User: How can a small helical binder cover a site where greasy leucines lie among polar and charged side chains? The target is a bacterial CBS domain-containing protein, and the binder has 69 residues in two helices.

Target sequence: MGGYDAAAIRQLVEHSAAAGTLDRQNHEALAGALDLQTLTLGDLLPQGQHPVKVAPDADVEAVQNAAACSGHLRILVQPDHTPESVPGVVHVRDTLTMEPSAPIQPLIQQALTLPSTTPLHEALASMRRNSRQLAAVTQDNRFTGVVTLTDVLRGVLPRAA

Starting binder: SEAARLRRFLLRQLRIARFIVRTLEELWAEANDGDDGDEDDDRIRRLIRRALRVFRRIARIIERLLRRV

Here is the predicted structure of the unmutated complex.
């Protein structure tokens, strides 16, 4: 459901039309704003994606190979046997001065973690406050996927009619 | 009353739209100050500007509606 009470939307349209204050463009913009209240991070993860990741005991070369193959600069770090654990993150840039066989553990950063029920506008604020462009999403404290700032920004933009 | 319910609804939506605008303004400032070499920086900046235009317009629309309710 467009994420909101259809009766409230209809009441708004009726009052605005009677007052002559709502045209088509304003109606479409307002309808898009109403949808924002109900969209969550979980709504951005409709299909299970298998993100690119390495094990915590991996070396620098493994991270660089994963980045080269995927084109992603941020590589997830997660043990193979615990796929529901919240991953860490290694940025490939941080590996450039290290030996290929060096362990990655000193480079692992904690991922920003947000529940799947987080509204998109709150996700934006959290990503800004923490200066993070990637967040791990959880459901029932289990890792279910990742979202990027780009994903969230696209999600808050109204669809063109 | 119906008018009172509609007014409360619009005030809530205005608060959310203004919060989004403020957050986007902060993200815009951060994106222009940062130079982390992320290949997606230009794409993110374009999305932020597009979102700013949209939500500033939404806030203005809601403000006009509130003056008439």
């Amino acid at each position: 459901m467009g994420g909101y009470d259809a009766a409230a939307i209809r009441q708004l349209v009726e009052h605005s039309a009677a007052a002559g204050t709502l045209d088509r463009q304003n109606h479409e913009a307002l309808a898009g704003a109403l949808d924002l209240q109900t969209l969550t991070l979980g709504d951005l993860l409709p299909q299970g994606q298998h993100p690119v990741k390495v094990a915590p005991d991996a070396d620098v070369e493994a991270v660089q190979n994963a980045a080269a193959c995927s084109g992603h600069l941020r590589i997830l770090v997660q043990p193979d046997h615990t796929p529901e654990s919240v991953p860490g993150v290694v940025h490939v840039r941080d590996t450039l001065t290290m030996e290929p066989s060096a362990p990655i553990q000193p480079l692992i950063q904690q991922a920003l973690t947000l529940p799947s029920t987080t509204p998109l506008h709150e996700a934006l604020a959290s990503m800004r406050r923490n200066s993070r462009q990637l967040a791990a999403v959880t459901q029932d404290n289990r890792f279910t996927g990742v979202v990027t700032l780009t994903d969230v920004l696209r999600g808050v933009l109204p669809r063109a009619a | 009353s119906e008018a009172a319910r509609l007014r409360r609804f619009l005030l809530r939506q205005l608060r959310i739209a203004r919060f989004i605008v403020r957050t986007l303004e902060e993200l815009w400032a951060e994106a222009n100050d940062g130079d982390d070499g992320d290949e997606d920086d230009d794409r993110i900046r374009r999305l932020i500007r597009r979102a700013l235009r949209v939500f500033r317009r939404i806030a203005r629309i809601i403000e006009r509606l509130l003056r008439r309710v």

Model: It has to shield nonpolar surface from water without burying polar groups that lack a partner. Every structure and binding outcome here is computed, not measured. Each variant is compared with the reference, the best design so far, which is initially the starting binder.

User: Binder Leu6 rests on target Leu12, and binder Arg50 on target Leu157. Is the variant with Leu6Glu and Arg50Gly an improvement or a regression?

Model: A large predicted regression. Glu6 still meets target Leu12 and hydrogen-bonds to target Ser16, while Gly50 hardly reaches Leu157. A carboxylate beside leucine could be costly, as could a glycine that removes contact and weakens a helix, but their effects can't be separated here.

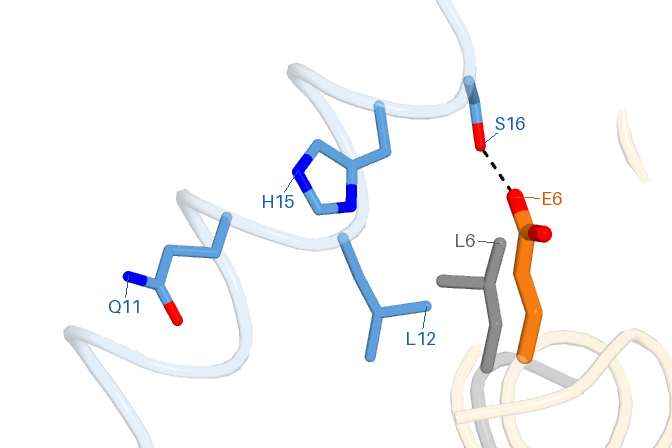
Leu6Glu near target Gln11, Leu12, His15 and Ser16, with the old side chain gray, the new one orange and target residues blue. Throughout, dashed lines are the polar contacts of just the one model drawn; a bond that most other predictions lack is treated as absent in the text.

User: Binder Asp38, in the loop, only brushes target Leu73. Does Asp38Arg improve, impair or maintain binding?

Model: It likely maintains predicted binding. Arg38 finds no lasting partner, and binder Ile61 loses target Asn26. The loop residue probably sits too far out for its charge to matter.

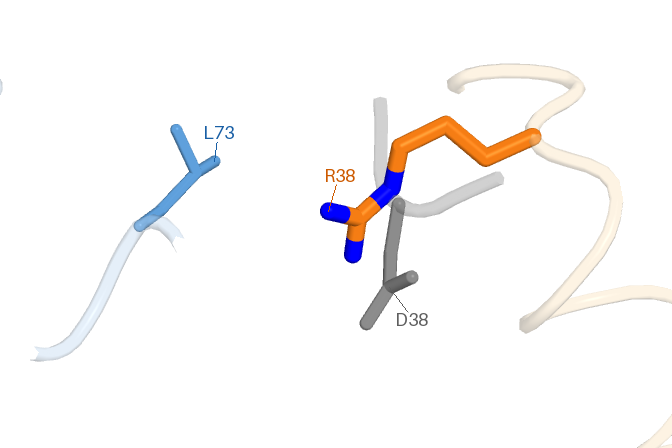
Asp38Arg near target Leu73, with the old binder laid onto the new pose.

User: In the first helix, binder Phe9 lies against target Leu34. What is the net effect of Phe9Met?

Model: A net loss in predicted binding. Met9 contacts target Ala8 instead, binder Gln13 picks up target Ile9, and binder Ile16 loses target His121. A flexible methionine seems a poor replacement for a broad, rigid ring against leucine.

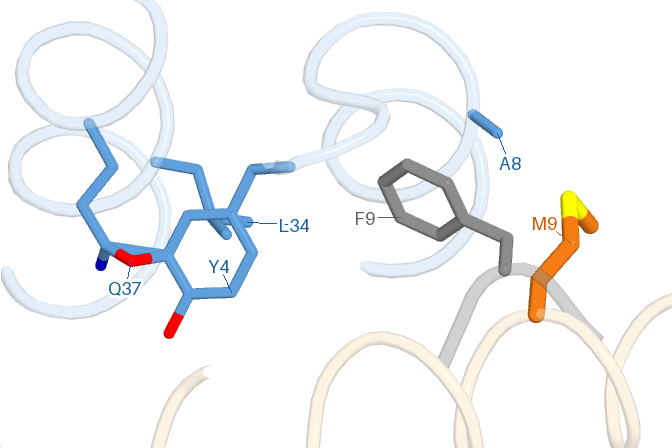
Phe9Met among target Tyr4, Ala8, Leu34 and Gln37.

User: Binder Glu30 touches and hydrogen-bonds to target Ser131. Could Glu30Arg cost the binder some grip?

Model: No, the modelled grip stays about as before. Arg30 leaves Ser131 and lies against target Arg128 despite their like charges, while binder Arg57 gains target Gln25. Water may screen the repulsion at this edge of the site.

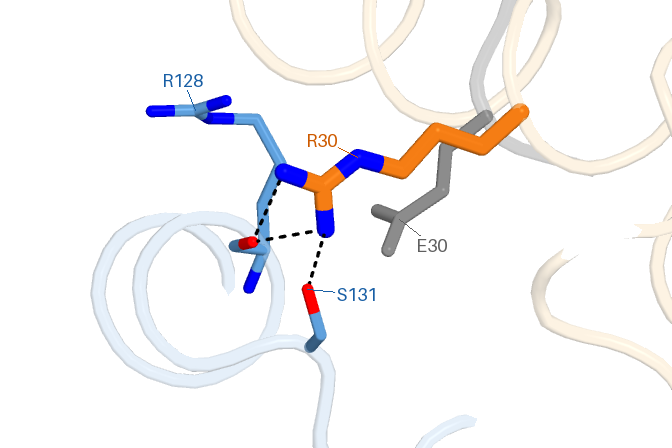
Glu30Arg beside target Arg128 and Ser131.

User: Early in the second helix, binder Ile44 sits against target Leu149. What verdict would you give Ile44His?

Model: Strongly unfavourable; predicted binding falls a long way. His44 only grazes target Leu149, Thr150 and Leu153. Binder Phe19, Thr23 and Ile48 also lose target His121, Ala125 and Leu153, respectively, though binder Arg57 gains target Gln25. A flat, polar ring probably fits this nonpolar spot badly and unsettles both helices.

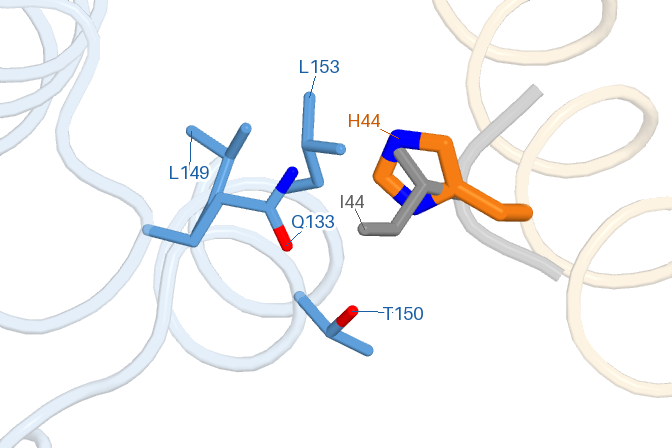
Ile44His near target Gln133, Leu149, Thr150 and Leu153.

User: Binder Asp38 skims target Leu73, and neighbouring Glu39 has no stable target contact. Is Asp38Ser with Glu39Leu an improvement or a regression?

Model: Neither; it is predicted to perform on par. Ser38 lightly touches target Leu73 and Arg93, and Leu39 still has no partner. A nonpolar side chain presumably adds little when there is nothing to bury it against.

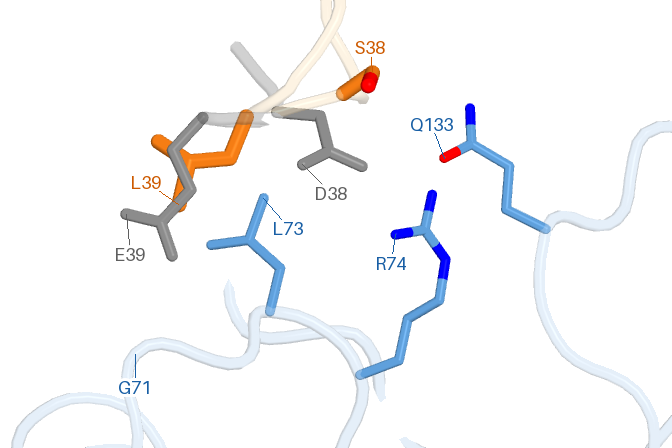
Asp38Ser and Glu39Leu near target Gly71, Leu73, Arg74 and Gln133.

User: Binder Ile20 contacts target His121, and binder Leu65 contacts target Leu12. Do Ile20Arg and Leu65Asn together improve, impair or maintain binding?

Model: They likely impair it, and the predicted loss is large. Arg20 hydrogen-bonds to target Gln37 and His121, and Asn65 lies by target Leu22. Binder Gln13 trades target Leu34 for Tyr4, while binder Ile16 and Phe19 both lose His121. The new hydrogen bonds apparently don't repay the lost nonpolar contact, though neither edit can be blamed individually.

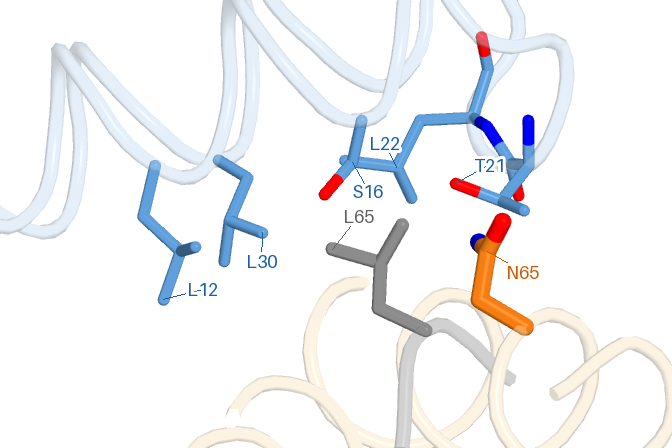
Leu65Asn among target Leu12, Ser16, Thr21, Leu22 and Leu30.

User: Midway along the second helix, binder Phe55 nestles against target Leu36 and Val156. What is the net effect of Phe55His?

Model: A net gain in predicted binding, so this variant becomes the reference. His55 gives up that nonpolar contact and hydrogen-bonds to the backbone of target Val156. Binder Leu24 and Leu27 also come against target Leu124. Histidine probably suits the spot because it keeps a ring while satisfying a backbone group, which phenylalanine cannot do.

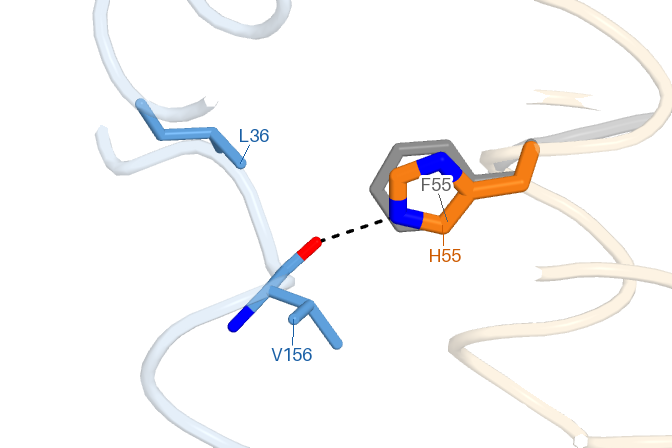
Phe55His beside target Leu36 and Val156.

User: With His55 in place, binder Arg50 rests on target Leu157 and binder Ile58 on target Ala33. Could Arg50Gln with Ile58Phe cost some grip?

Model: No, the computed grip is about the same. Gln50 keeps Leu157, suggesting that this contact needs no positive charge. Phe58 spreads over target Leu30, Ala33, Leu34 and Gln37, but binder Ile62 loses Leu30 and binder Gln13 loses its hydrogen bond to Gln37. Gains and losses may cancel.

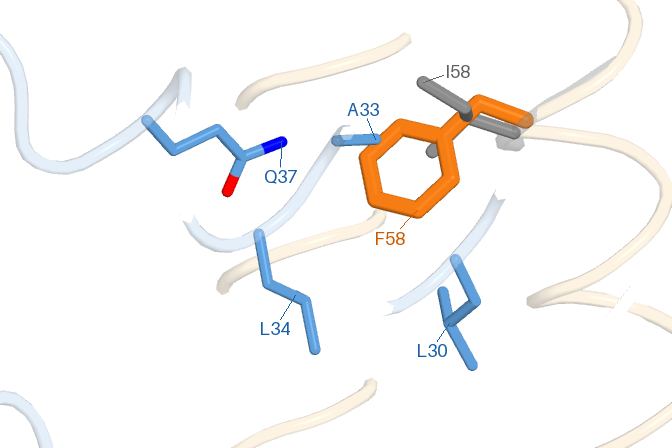
Ile58Phe against target Leu30, Ala33, Leu34 and Gln37.

User: Binder Ile16 touches target Gln37 and His121. What is your verdict on Ile16Met?

Model: Neutral; predicted binding is flat. Met16 keeps both partners, although binder Gln13 no longer hydrogen-bonds to Gln37. Either nonpolar side chain seems able to fill this space.

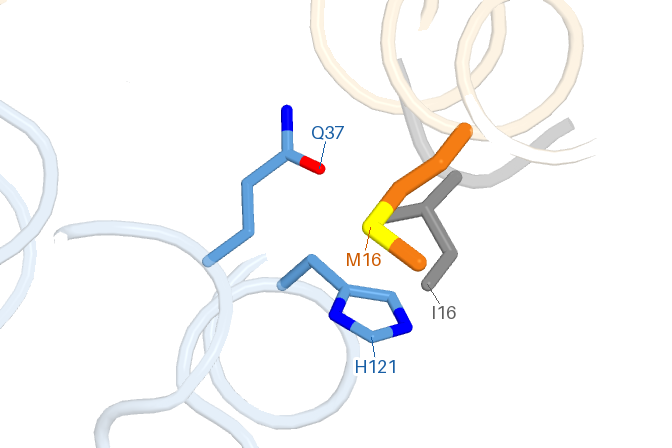
Ile16Met beside target Gln37 and His121.

User: Binder Arg57 makes only glancing contact with target Gln25, Asn26 and Ala29. Is Arg57Tyr an improvement or a regression?

Model: A predicted regression. Tyr57 lies against Asn26 and hydrogen-bonds to it, and binder Ile44 regains target Leu149, a contact missing from the His55 reference. These contacts don't explain the loss.

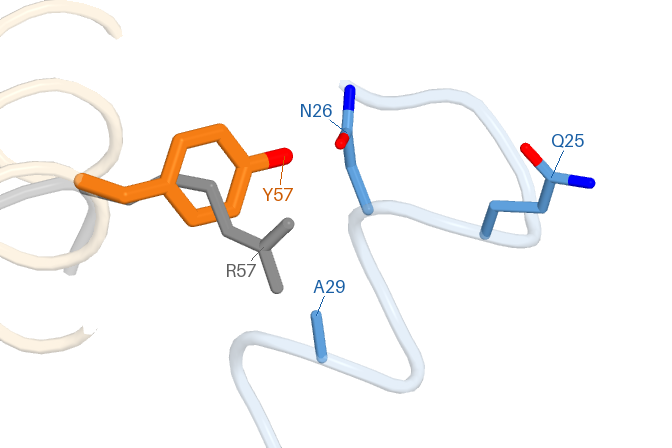
Arg57Tyr near target Gln25, Asn26 and Ala29.

User: Binder Phe19 covers target His121 and Ala125, and binder Ile61 meets target Asn26 and Leu30. Do Phe19Leu and Ile61Thr improve, impair or maintain binding?

Model: They likely maintain it in the prediction. Leu19 scarcely reaches His121, Thr61 keeps only Asn26, and binder Thr23 loses Ala125. The interface tolerates this trimming, perhaps because those contacts contribute little.

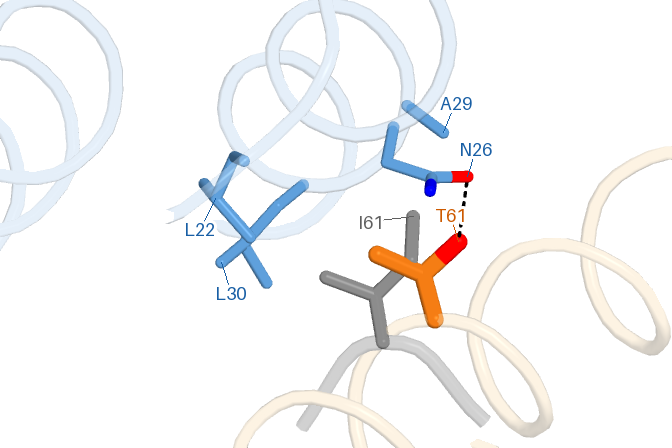
Ile61Thr near target Leu22, Asn26, Ala29 and Leu30.

User: In the reference, binder Glu30 forms a salt bridge with target Arg128, and binder Arg43 sits near the like charge of target Arg154. What is the net effect of Glu30Lys with Arg43Ile?

Model: No net effect is predicted. Lys30 just brushes target Ser131, and Ile43 brushes target Thr150 and Arg154. Losing an attraction might offset relieving a repulsion, or both may be weak in water. The second reading also fits Glu30Arg.

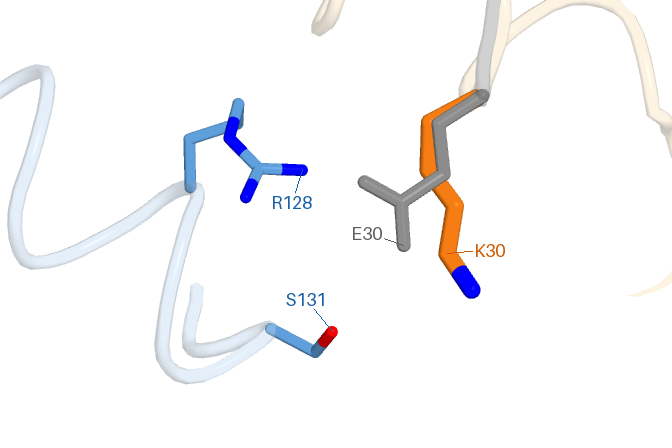
Glu30Lys near target Arg128 and Ser131.

User: Binder Ile58 sits on target Ala33. Could Ile58Phe on its own cost some grip?

Model: No, the expected grip stays as before. Phe58 reaches target Leu30, Ala33 and Leu34, and binder Arg57 hydrogen-bonds to target Asn26. Binder Ile62 again loses Leu30, so the ring may simply take over surface that its neighbour was covering.

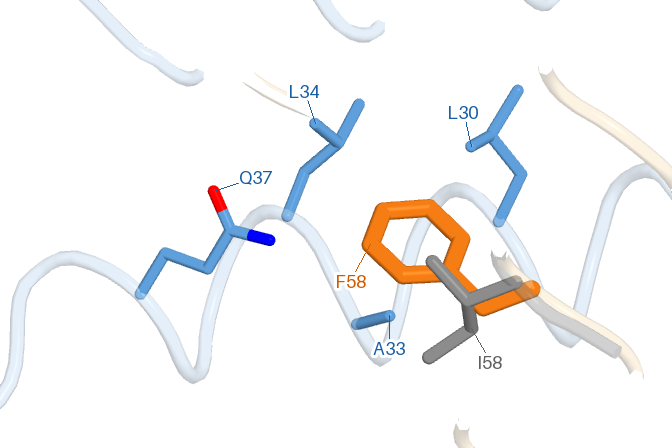
Ile58Phe among target Leu30, Ala33, Leu34 and Gln37.

User: Binder Glu30 pairs with target Arg128, and binder Ile48 leans on target Leu153. What verdict would you give Glu30Ile with Ile48Val?

Model: Neutral; computed binding is level. Ile30 makes little contact with Arg128, Val48 still reaches Leu153, and binder Asp38 gains a salt bridge to target Arg74. Position 30 has now accepted acidic, basic and nonpolar residues, which suggests that its salt bridge is dispensable.

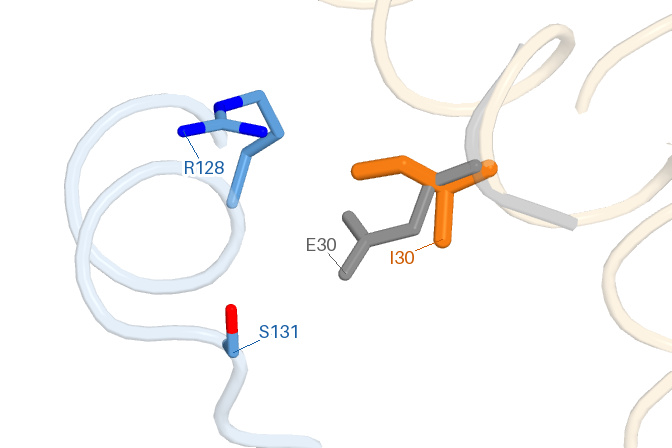
Glu30Ile near target Arg128 and Ser131.

User: Binder Ile58 contacts target Ala33, and Ile62, a turn further along, contacts target Leu30. Is Ile58Phe with Ile62Phe an improvement or a regression?

Model: A predicted improvement, and the new reference. Phe62 covers target Ala29, Leu30 and Ala33, while Phe58 now lies against target Ala29 and Pro158. Binder Arg5 gains a salt bridge to target Asp5, binder Gln13 moves from target Leu34 to Ala33, and binder Leu65 loses target Leu22. The small alanines probably leave room for broad rings. Ile58Phe alone is neutral, so the gain seems to need Phe62, but whether Phe62 would suffice is unknown.

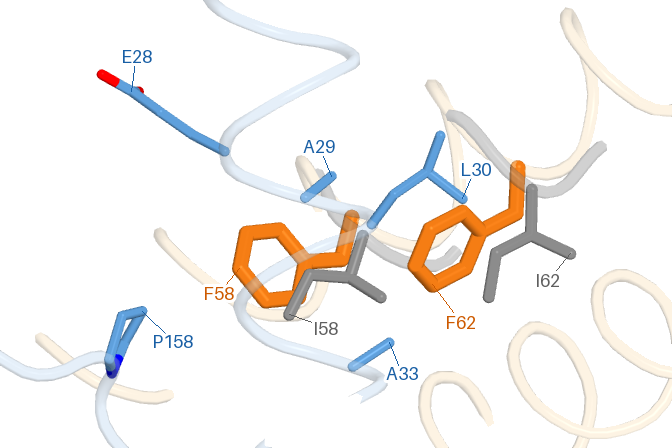
Ile58Phe and Ile62Phe against target Glu28, Ala29, Leu30, Ala33 and Pro158.

User: Which design is best overall, and what does this target want from a binder?

Model: The best carries Phe55His, Ile58Phe and Ile62Phe. It is predicted to bind better than the start, and its interface is modelled with confidence.

Final binder: SEAARLRRFLLRQLRIARFIVRTLEELWAEANDGDDGDEDDDRIRRLIRRALRVHRRFARIFERLLRRV

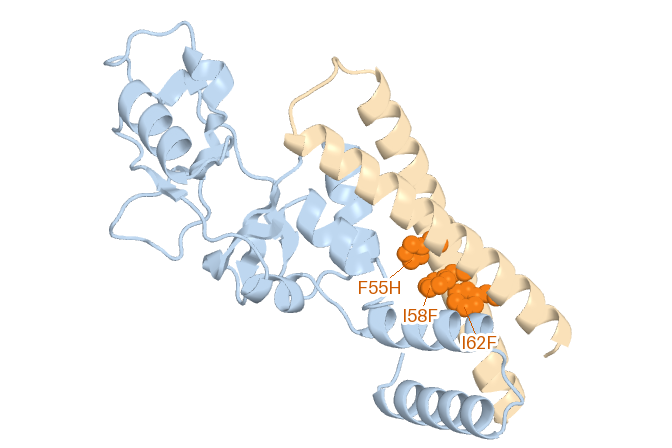
The whole final complex, with the target pale blue, the binder pale orange and side chains that differ from the start as orange spheres.

The predictions favor a largely nonpolar face with well-placed polar partners. In the binder's first helix, that means an aromatic ring at position 9 against target Leu34, and nonpolar side chains at 16, 20, 24 and 27 along target His121 and Leu124. In the second, they favor isoleucine over histidine at 44, with aliphatic residues at 47 and 48 over target Leu153. Binder histidine at 55 supplies a hydrogen bond to the target's Val156 backbone, and paired phenylalanines at 58 and 62 cover the target's surface around Ala29, Leu30 and Ala33.

Binder positions 30, 38, 39 and 43 look permissive. The predictions argue against methionine at 9, tyrosine at 57, and the pairs Leu6Glu with Arg50Gly and Ile20Arg with Leu65Asn. Above all, they discourage trading snug nonpolar contact for a polar group merely because it can form a hydrogen bond: of those trades, only His55, paired with the target's backbone, comes with a computed gain.